Nanobody replacements against an ArsC family transcriptional regulator

The target is an ArsC family transcriptional regulator, or possibly one domain of it: MRDIKRENPTEEELQAWHKKSGLPLKCFFNTSGQQYKELNLSKKLPSMSEDEQFALLASSGMLVRRPILTGEDFVLVGF

The starting nanobody, numbered sequentially along the chain: QVQLQESGGGLVQAGGSLRLSCAASGRSISTDLMGWFRQAPGKEREFVAAVNGSGTRTYYADSVKGRFTISRDNAKNTVFLQMNSLKPEDTAVYYCAGVTVDLSYDTDGLDSYWGKGTQVTVSS

Structure prediction before any mutation:
């Protein structure tokens, strides 16, 4: 399990996790977090491309929903 | 709105088996990702196992692979953890948890909920 509080995930890591999880990209956002609310992302995300969303998530680990549970064949998010 | 009630914990000797149950109420959990976590004294809560809504995909922590089996019975709104070949290091409070995916832009994409836990103690 990667400690995303210490090190932000890279865009490449997020893209791989998203593909492996099979979940919509919005599920990777920490929607209850302070930064999500301060940036008004609930209103901005619907108009953002996936590339923009990956870049946004990689810009701050506080925006990333955790834990991200990774295994050889799986990525689980939401617990 | 979902309430989870774990049962089946207790004291067992090393090498023994226990079966945990997690009964859900409030609504059907048949589409939710369900899982088990555990927390030993002085340690962080750790992932044990998960199962998708249909029961066709299961996921395990390396430490329990081959010994534990997660399953679900959607008709009974219940999740199970069969624990075999138990070791003293499996001693912990075991929590059932679930994740609901909400695809609406108006709400969070995921919502998680947790049981109160059941104690498993494995003696040497």
């Amino acid at each position: 399990m990667r400690d995303i509080k210490r090190e932000n995930p890279t865009e490449e890591e997020l893209q791989a996790w998203h593909k492996k999880s099979g979940l919509p990209l919005k599920c990777f956002f920490n929607t209850s977090g302070q930064q999500y609310k301060e940036l008004n992302l609930s209103k901005k995300l619907p108009s953002m491309s996936e590339d923009e969303q990956f870049a946004l998530l990689a810009s701050s680990g506080m925006l990333v929903r955790r834990p991200i549970l990774t295994g050889e064949d799986f990525v689980l998010v939401g617990f | 709105q979902v309430q989870l009630q774990e049962s089946g914990g207790g004291l067992v000797q090393a090498g023994g088996s226990l079966r945990l149950s997690c009964a859900a109420s409030g609504r059907s959990i048949s589409t939710d990702l369900m899982g088990w976590f555990r927390q030993a004294p002085g340690k962080e809560r750790e992932f044990v196992a998960a199962v998708n809504g249909s029961g066709t995909r299961t996921y395990y922590a390396d430490s329990v692979k081959g010994r534990f089996t997660i399953s679900r019975d959607n008709a009974k709104n219940t999740v199970f953890l069969q624990m075999n070949s138990l070791k003293p290091e499996d001693t912990a409070v075991y929590y059932c948890a679930g994740v609901t995916v909400d695809l609406s832009y108006d709400t969070d994409g995921l919502d998680s909920y947790w049981g109160k836990g059941t104690q498993v103690t494995v003696s040497s």

All structures and effects on binding here are computed rather than measured, reflecting a model's judgment of each interface.

Binder L110, in CDR3, lies against target C27, R65, V77 and G78, and its backbone hydrogen-bonds to R65. What does L110S do?

Prediction: Predicted binding is essentially unchanged, and the starting design remains the current lead. Serine only grazes target T31 and R65, so leucine's packing seems dispensable here.

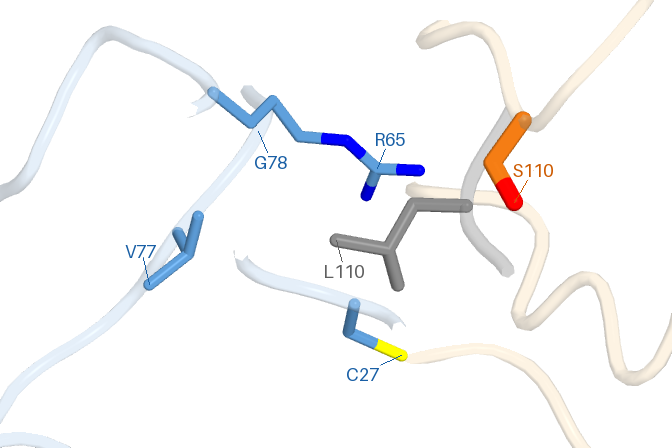
L110S is shown with the old side chain gray, the new one orange, and target C27, R65, V77 and G78 blue. Here and below, any dashes link polar atoms that lie close in one sampled model; the text counts only contacts that most of the models share.

Binder G53, in CDR2, has no consistent target contact. Does G53A matter?

Prediction: Predicted binding stays about the same, and glycine is kept. Alanine makes no lasting contact either, which may explain the result, although binder D108 gains a salt bridge to target R65.

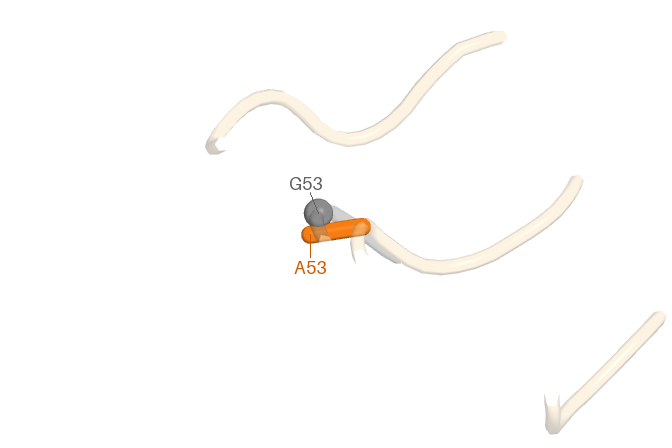
G53A has no target residue near enough to draw.

Binder Y59, in CDR2, rests on the target's strand residues F74 and L76. What follows from Y59R?

Prediction: Predicted binding is much weaker, and the mutant has no reliable bound position. A charged, flexible arginine is probably a poor substitute for an aromatic ring on this hydrophobic surface.

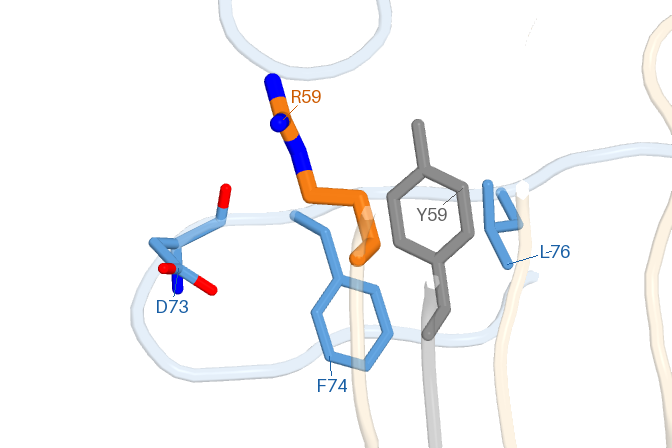
Y59R appears beside target D73, F74 and L76.

Binder L33 contacts target L76 and F79, binder R57 grazes target D73, binder Y105 meets target K26 and P46, and binder S112 touches target F79. How does L33F/R57F/Y105K/S112T fare?

Prediction: The mutant has much weaker predicted binding and cannot be placed with confidence. Phenylalanine at 33 might crowd the interface, or the new lysine might repel target K26, but neither effect is isolated.

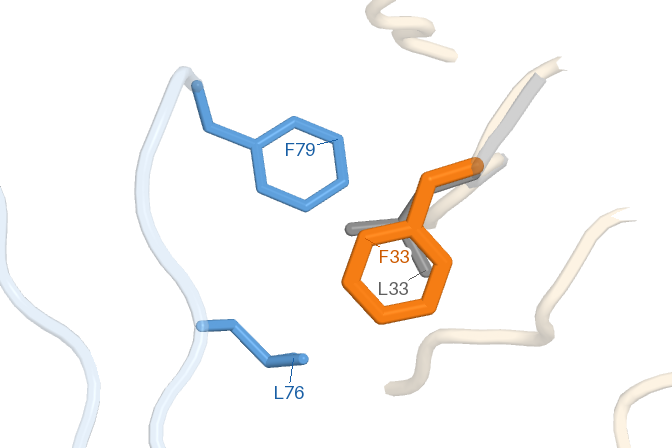
L33F is overlaid on the earlier pose with target L76 and F79.

Besides binder L33, Y105 and L110, whose contacts are given above, binder G109 brushes target K26, C27 and R65. What happens with L33I/Y105D/G109D/L110S?

Prediction: Predicted binding is stronger, and this mutant becomes the current lead. Binder D105 forms a salt bridge with target K26, hydrogen-bonds to target Y36 and lies against Y36 and S42. Binder I33 retains target F79, binder D109 and S110 make no lasting contact, and the backbone of binder T100 gains a hydrogen bond to target R65. Charge pairing is a plausible contributor, though the credit belongs to the replacements as a group.

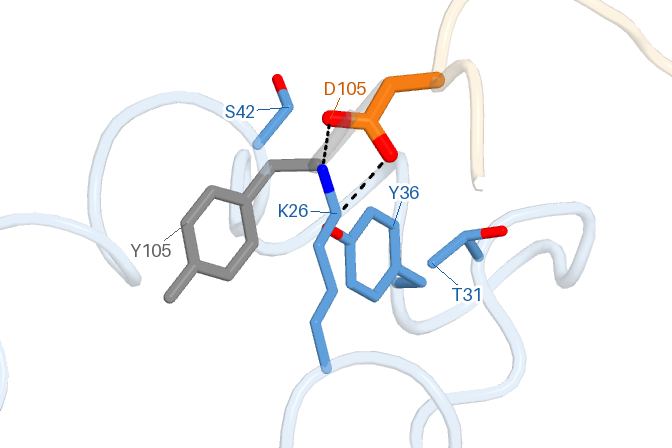
Y105D is shown in the new pose with target K26, T31, Y36 and S42.

Binder G35 grazes target F79, while binder A97 packs against it. Binder R57 skims target K20, S21, G22 and D73, and binder L103 contacts target K26 and C27, its backbone hydrogen-bonding to K26. What does G35Y/R57Y/A97I/L103E do?

Prediction: Much weaker binding is predicted, with no convincing complex. Larger side chains at 35 and 97 may leave too little room for target F79, but the other replacements could also contribute.

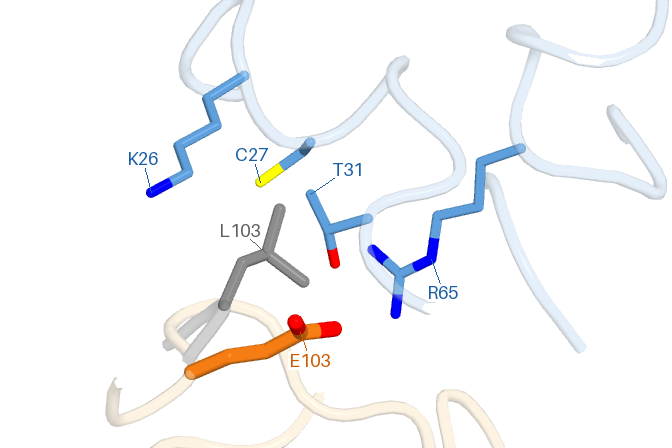
L103E is overlaid on the earlier pose with target K26, C27, T31 and R65.

Binder T100, in CDR3, hydrogen-bonds through its backbone to target R65. What is the effect of T100V?

Prediction: Valine gives stronger predicted binding and is carried forward. The backbone bond persists, binder I33 reaches target L76, the backbone of binder D111 bonds to target R65, and binder S112 bonds to the backbone of target G78. Exchanging a hydroxyl for a methyl preserves the branched shape and may help the loop settle.

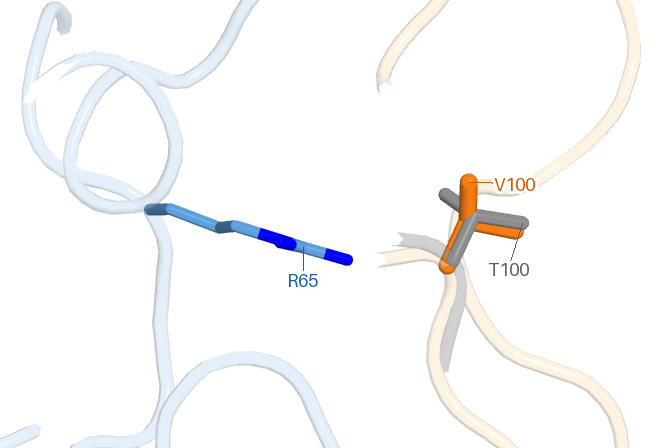
T100V appears beside target R65.

Binder S112 now hydrogen-bonds to the backbone of target G78 and touches target F79. How does S112F fare?

Prediction: Predicted binding is far weaker, and no dependable arrangement emerges. Phenylalanine lacks the hydroxyl and is probably too bulky to sit so near the target's backbone.

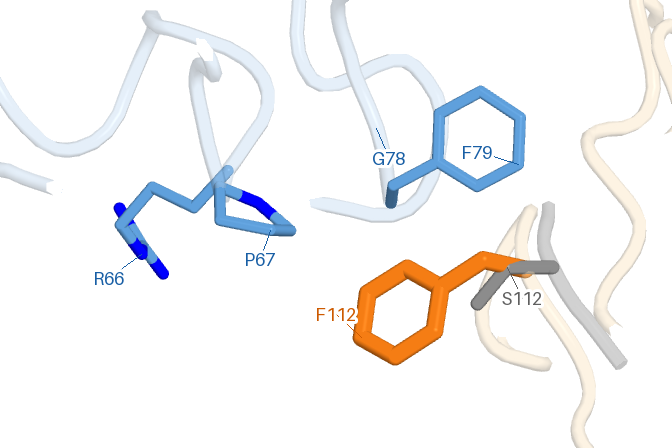
S112F is shown with target R66, P67, G78 and F79.

Binder M34 and G98 lightly touch target F79, and binder A50 grazes target L76. Binder D105 pairs with target K26 and contacts target Y36 and S42. What follows from M34I/A50F/G98S/D105T?

Prediction: These replacements make predicted binding much weaker and leave the docking uncertain. Threonine cannot keep the salt bridge, and extra bulk at 50 or 98 may disturb the hydrophobic patch, but these causes cannot be separated.

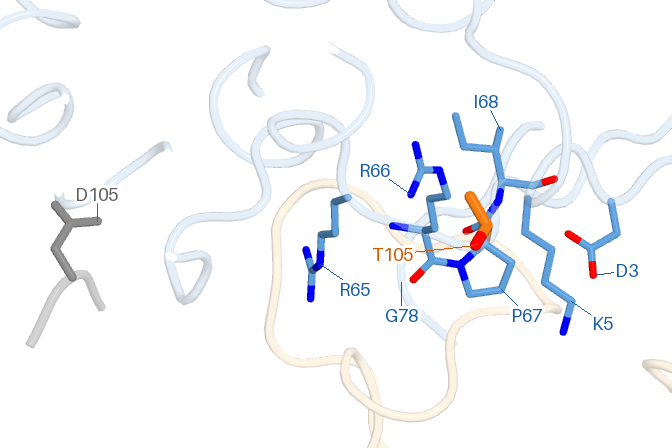
D105T is overlaid on the earlier pose, with target residues including D3, K5, R65 and R66.

Binder V100 holds target R65 through a backbone hydrogen bond. What does V100Y change?

Prediction: Predicted binding is weaker, so valine stays. The backbone bond survives and binder D111 gains a salt bridge to target R65, but binder S112 loses its bond to target G78. The large ring may shift a loop better suited to a compact, nonpolar residue here.

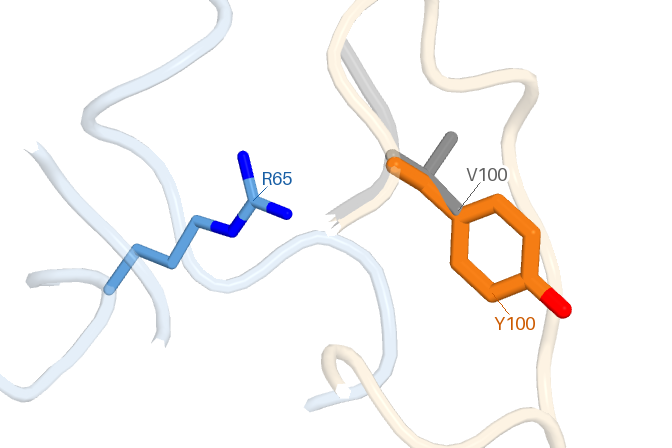
V100Y appears beside target R65.

Binder M34, in CDR1, makes only glancing contact with target F79. What happens with M34V?

Prediction: Stronger predicted binding makes this mutant the current lead. Valine still only grazes target F79. Binder F47 regains target L69 and binder R57 hydrogen-bonds to the backbone of target D73, while binder S112 loses its bond to target G78 and its packing against F79. The benefit is probably indirect, perhaps through repacking within the nanobody.

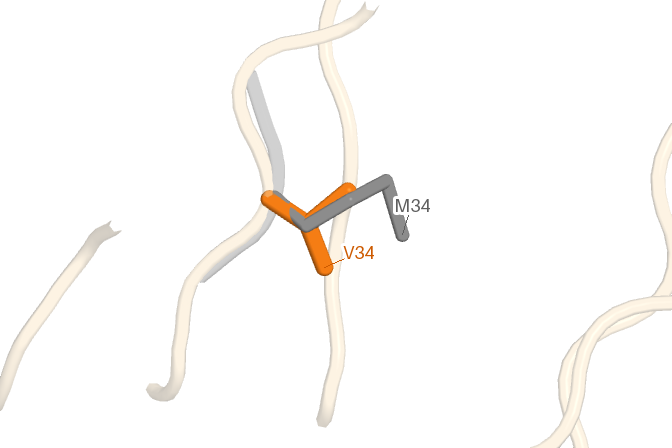
M34V is shown with no target residue close enough to include.

Binder A97, at the base of CDR3, sits against target F79. What is the effect of A97L?

Prediction: With leucine, predicted binding is much weaker and the nanobody has no trustworthy placement. The space beside target F79 seems to fit a methyl group but not a larger side chain, even a hydrophobic one.

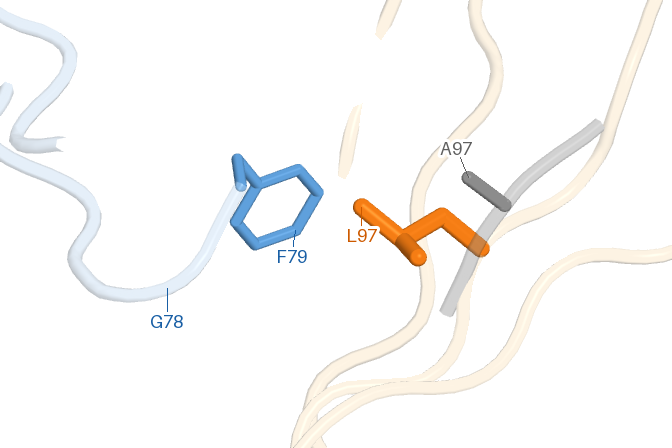
A97L is shown with target G78 and F79.

Binder R57 hydrogen-bonds to the backbones of target S21 and D73, and binder Y59 covers target F74 and L76. Binder A97 meets target F79, which binder G98 grazes. How does R57Y/Y59N/A97I/G98D fare?

Prediction: Predicted binding is far weaker, without a well-defined complex. No single cause is isolated, although losing the ring at 59 and enlarging 97 echo Y59R and A97L.

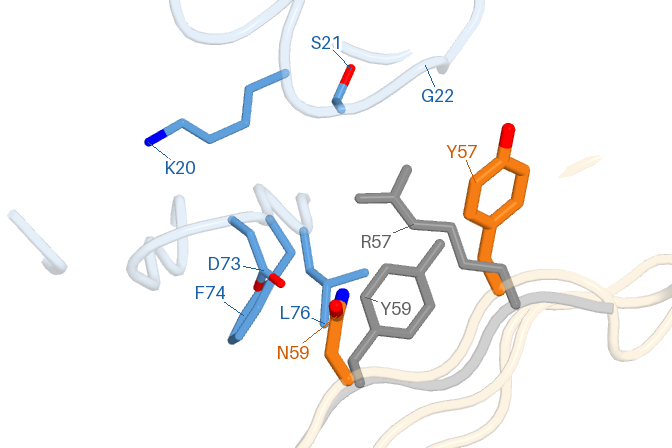
R57Y/Y59N is overlaid on the earlier pose, with target residues including S21, D73, F74 and L76.

In the current lead, binder S112 only brushes target G78. What does S112F do in this setting?

Prediction: Much weaker binding is again predicted, with no reliable placement. Serine has no hydrogen bond to the target to lose this time, which points toward bulk as the problem.

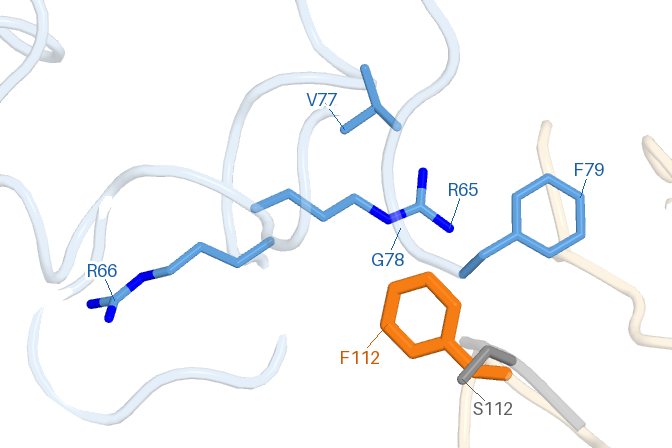
S112F is overlaid on the earlier pose with target R65, R66, V77, G78 and F79.

Binder V99, in CDR3, lies against target G78 and F79. What follows from V99E?

Prediction: Predicted binding becomes much weaker. Glutamate keeps that packing, hydrogen-bonds to the backbone of target F79 and forms a salt bridge with target R65. However, binder V100 loses its bond to target R65, and binder V101 and L103 lose their packing against target C27 and K26, respectively. Burying a charge and disturbing the loop probably cost more than the new bonds return.

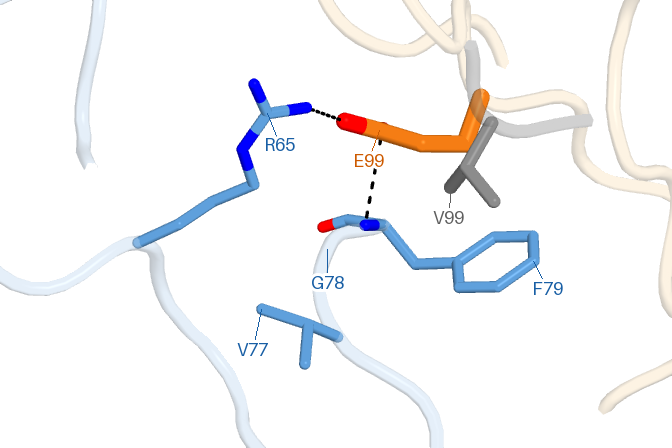
V99E is shown with target R65, V77, G78 and F79.

Binder S112 still makes only slight contact with target G78. What does S112G do?

Prediction: Predicted binding is stronger, and glycine joins the current lead. It forms a backbone-to-backbone hydrogen bond with target G78, and binder S110 gains hydrogen bonds to target N30, T31 and S32. Binder L103 lets go of target C27, and binder D111 loses its bond to target R65. Removing the side chain probably lets the loop approach more closely and rearrange.

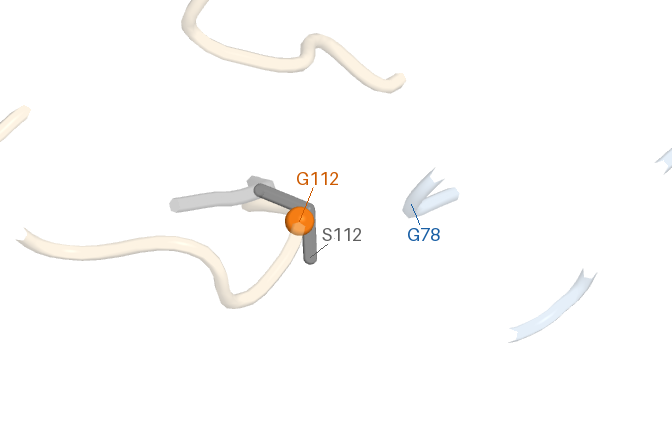
S112G appears beside target G78.

Binder V101 contacts target L23 and C27, and binder D105 pairs with target K26 and touches target S42. Binder S110 hydrogen-bonds to target N30, T31, S32 and R65, while binder D111 skims target S32 and G78. What happens with V101I/D105P/S110L/D111Y?

Prediction: The result is far weaker predicted binding. Binder I101 keeps only target C27, binder P105 loses the salt bridge, and binder Y111 just grazes target R65. Binder L110 meets target K26 and T31 without hydrogen bonds, and binder G112 loses its bond to target G78. The combined loss of polar contacts is a likely cause.

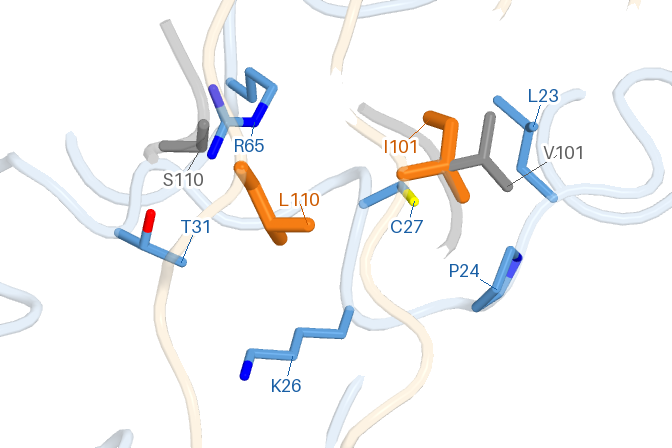
V101I/S110L is shown in the new pose, with target residues including L23, K26, C27 and T31.

Binder S110 packs against target N30, T31 and R65, hydrogen-bonding to these and to target S32. What does S110L do alone?

Prediction: Predicted binding is weaker, so serine is retained. Leucine keeps the packing but loses the hydrogen bonds, and binder D62 comes near the like-charged target E72. Since L110S is neutral in the starting design, serine's advantage seems to depend on a loop positioned to use its hydroxyl.

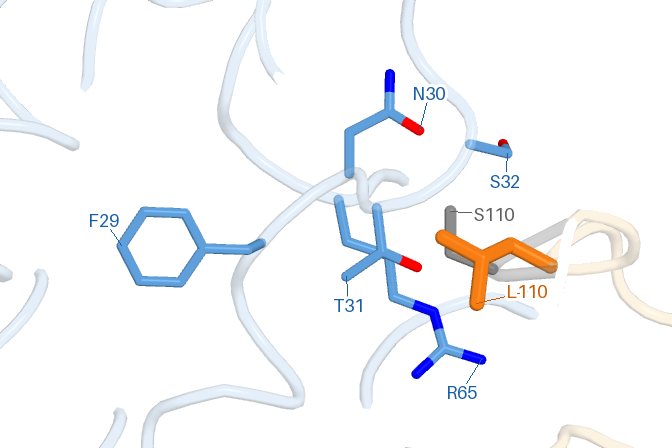
S110L is shown with target F29, N30, T31, S32 and R65.

The best design overall carries L33I/M34V/T100V/Y105D/G109D/L110S/S112G. Its predicted binding is much stronger than that of the starting nanobody, and its interface is modelled with confidence.

Its sequence is: QVQLQESGGGLVQAGGSLRLSCAASGRSISTDIVGWFRQAPGKEREFVAAVNGSGTRTYYADSVKGRFTISRDNAKNTVFLQMNSLKPEDTAVYYCAGVVVDLSDDTDDSDGYWGKGTQVTVSS

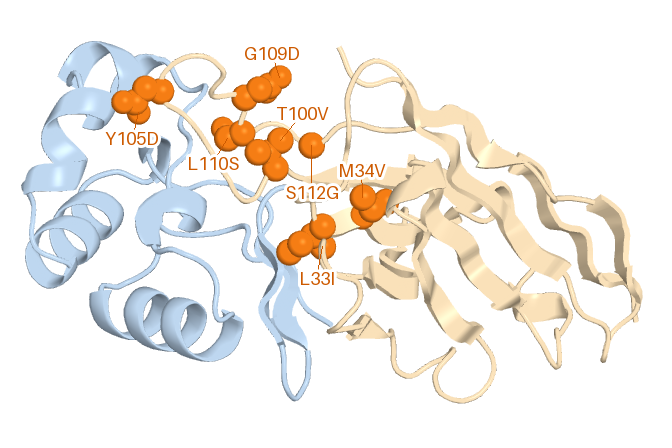
The whole final complex shows the target in pale blue and the binder in pale orange, with side chains that differ from the start as orange spheres.

The predictions favor a close hydrophobic fit around target L69, F74, L76 and F79. The binder supplies it with aromatic F37, F47, Y59 and W114, aliphatic I33 and V99, and a small A97. Valines at binder positions 34 and 100 also help, apparently indirectly.

Beside that patch, the predictions favor polar contacts from CDR3: an acidic D105 facing target K26, a small hydroxyl-bearing S110 along target N30 to S32, and G112 against the backbone of target G78, with the backbone of binder V100 holding target R65. Support for D105 comes only from mutants with several replacements.

The changes to avoid, by these predictions, are added bulk at binder positions 97, 100 and 112, a charged residue in place of Y59 or V99, and leucine at 110 once serine's hydrogen bonds have formed. A new salt bridge does not by itself make predicted binding stronger.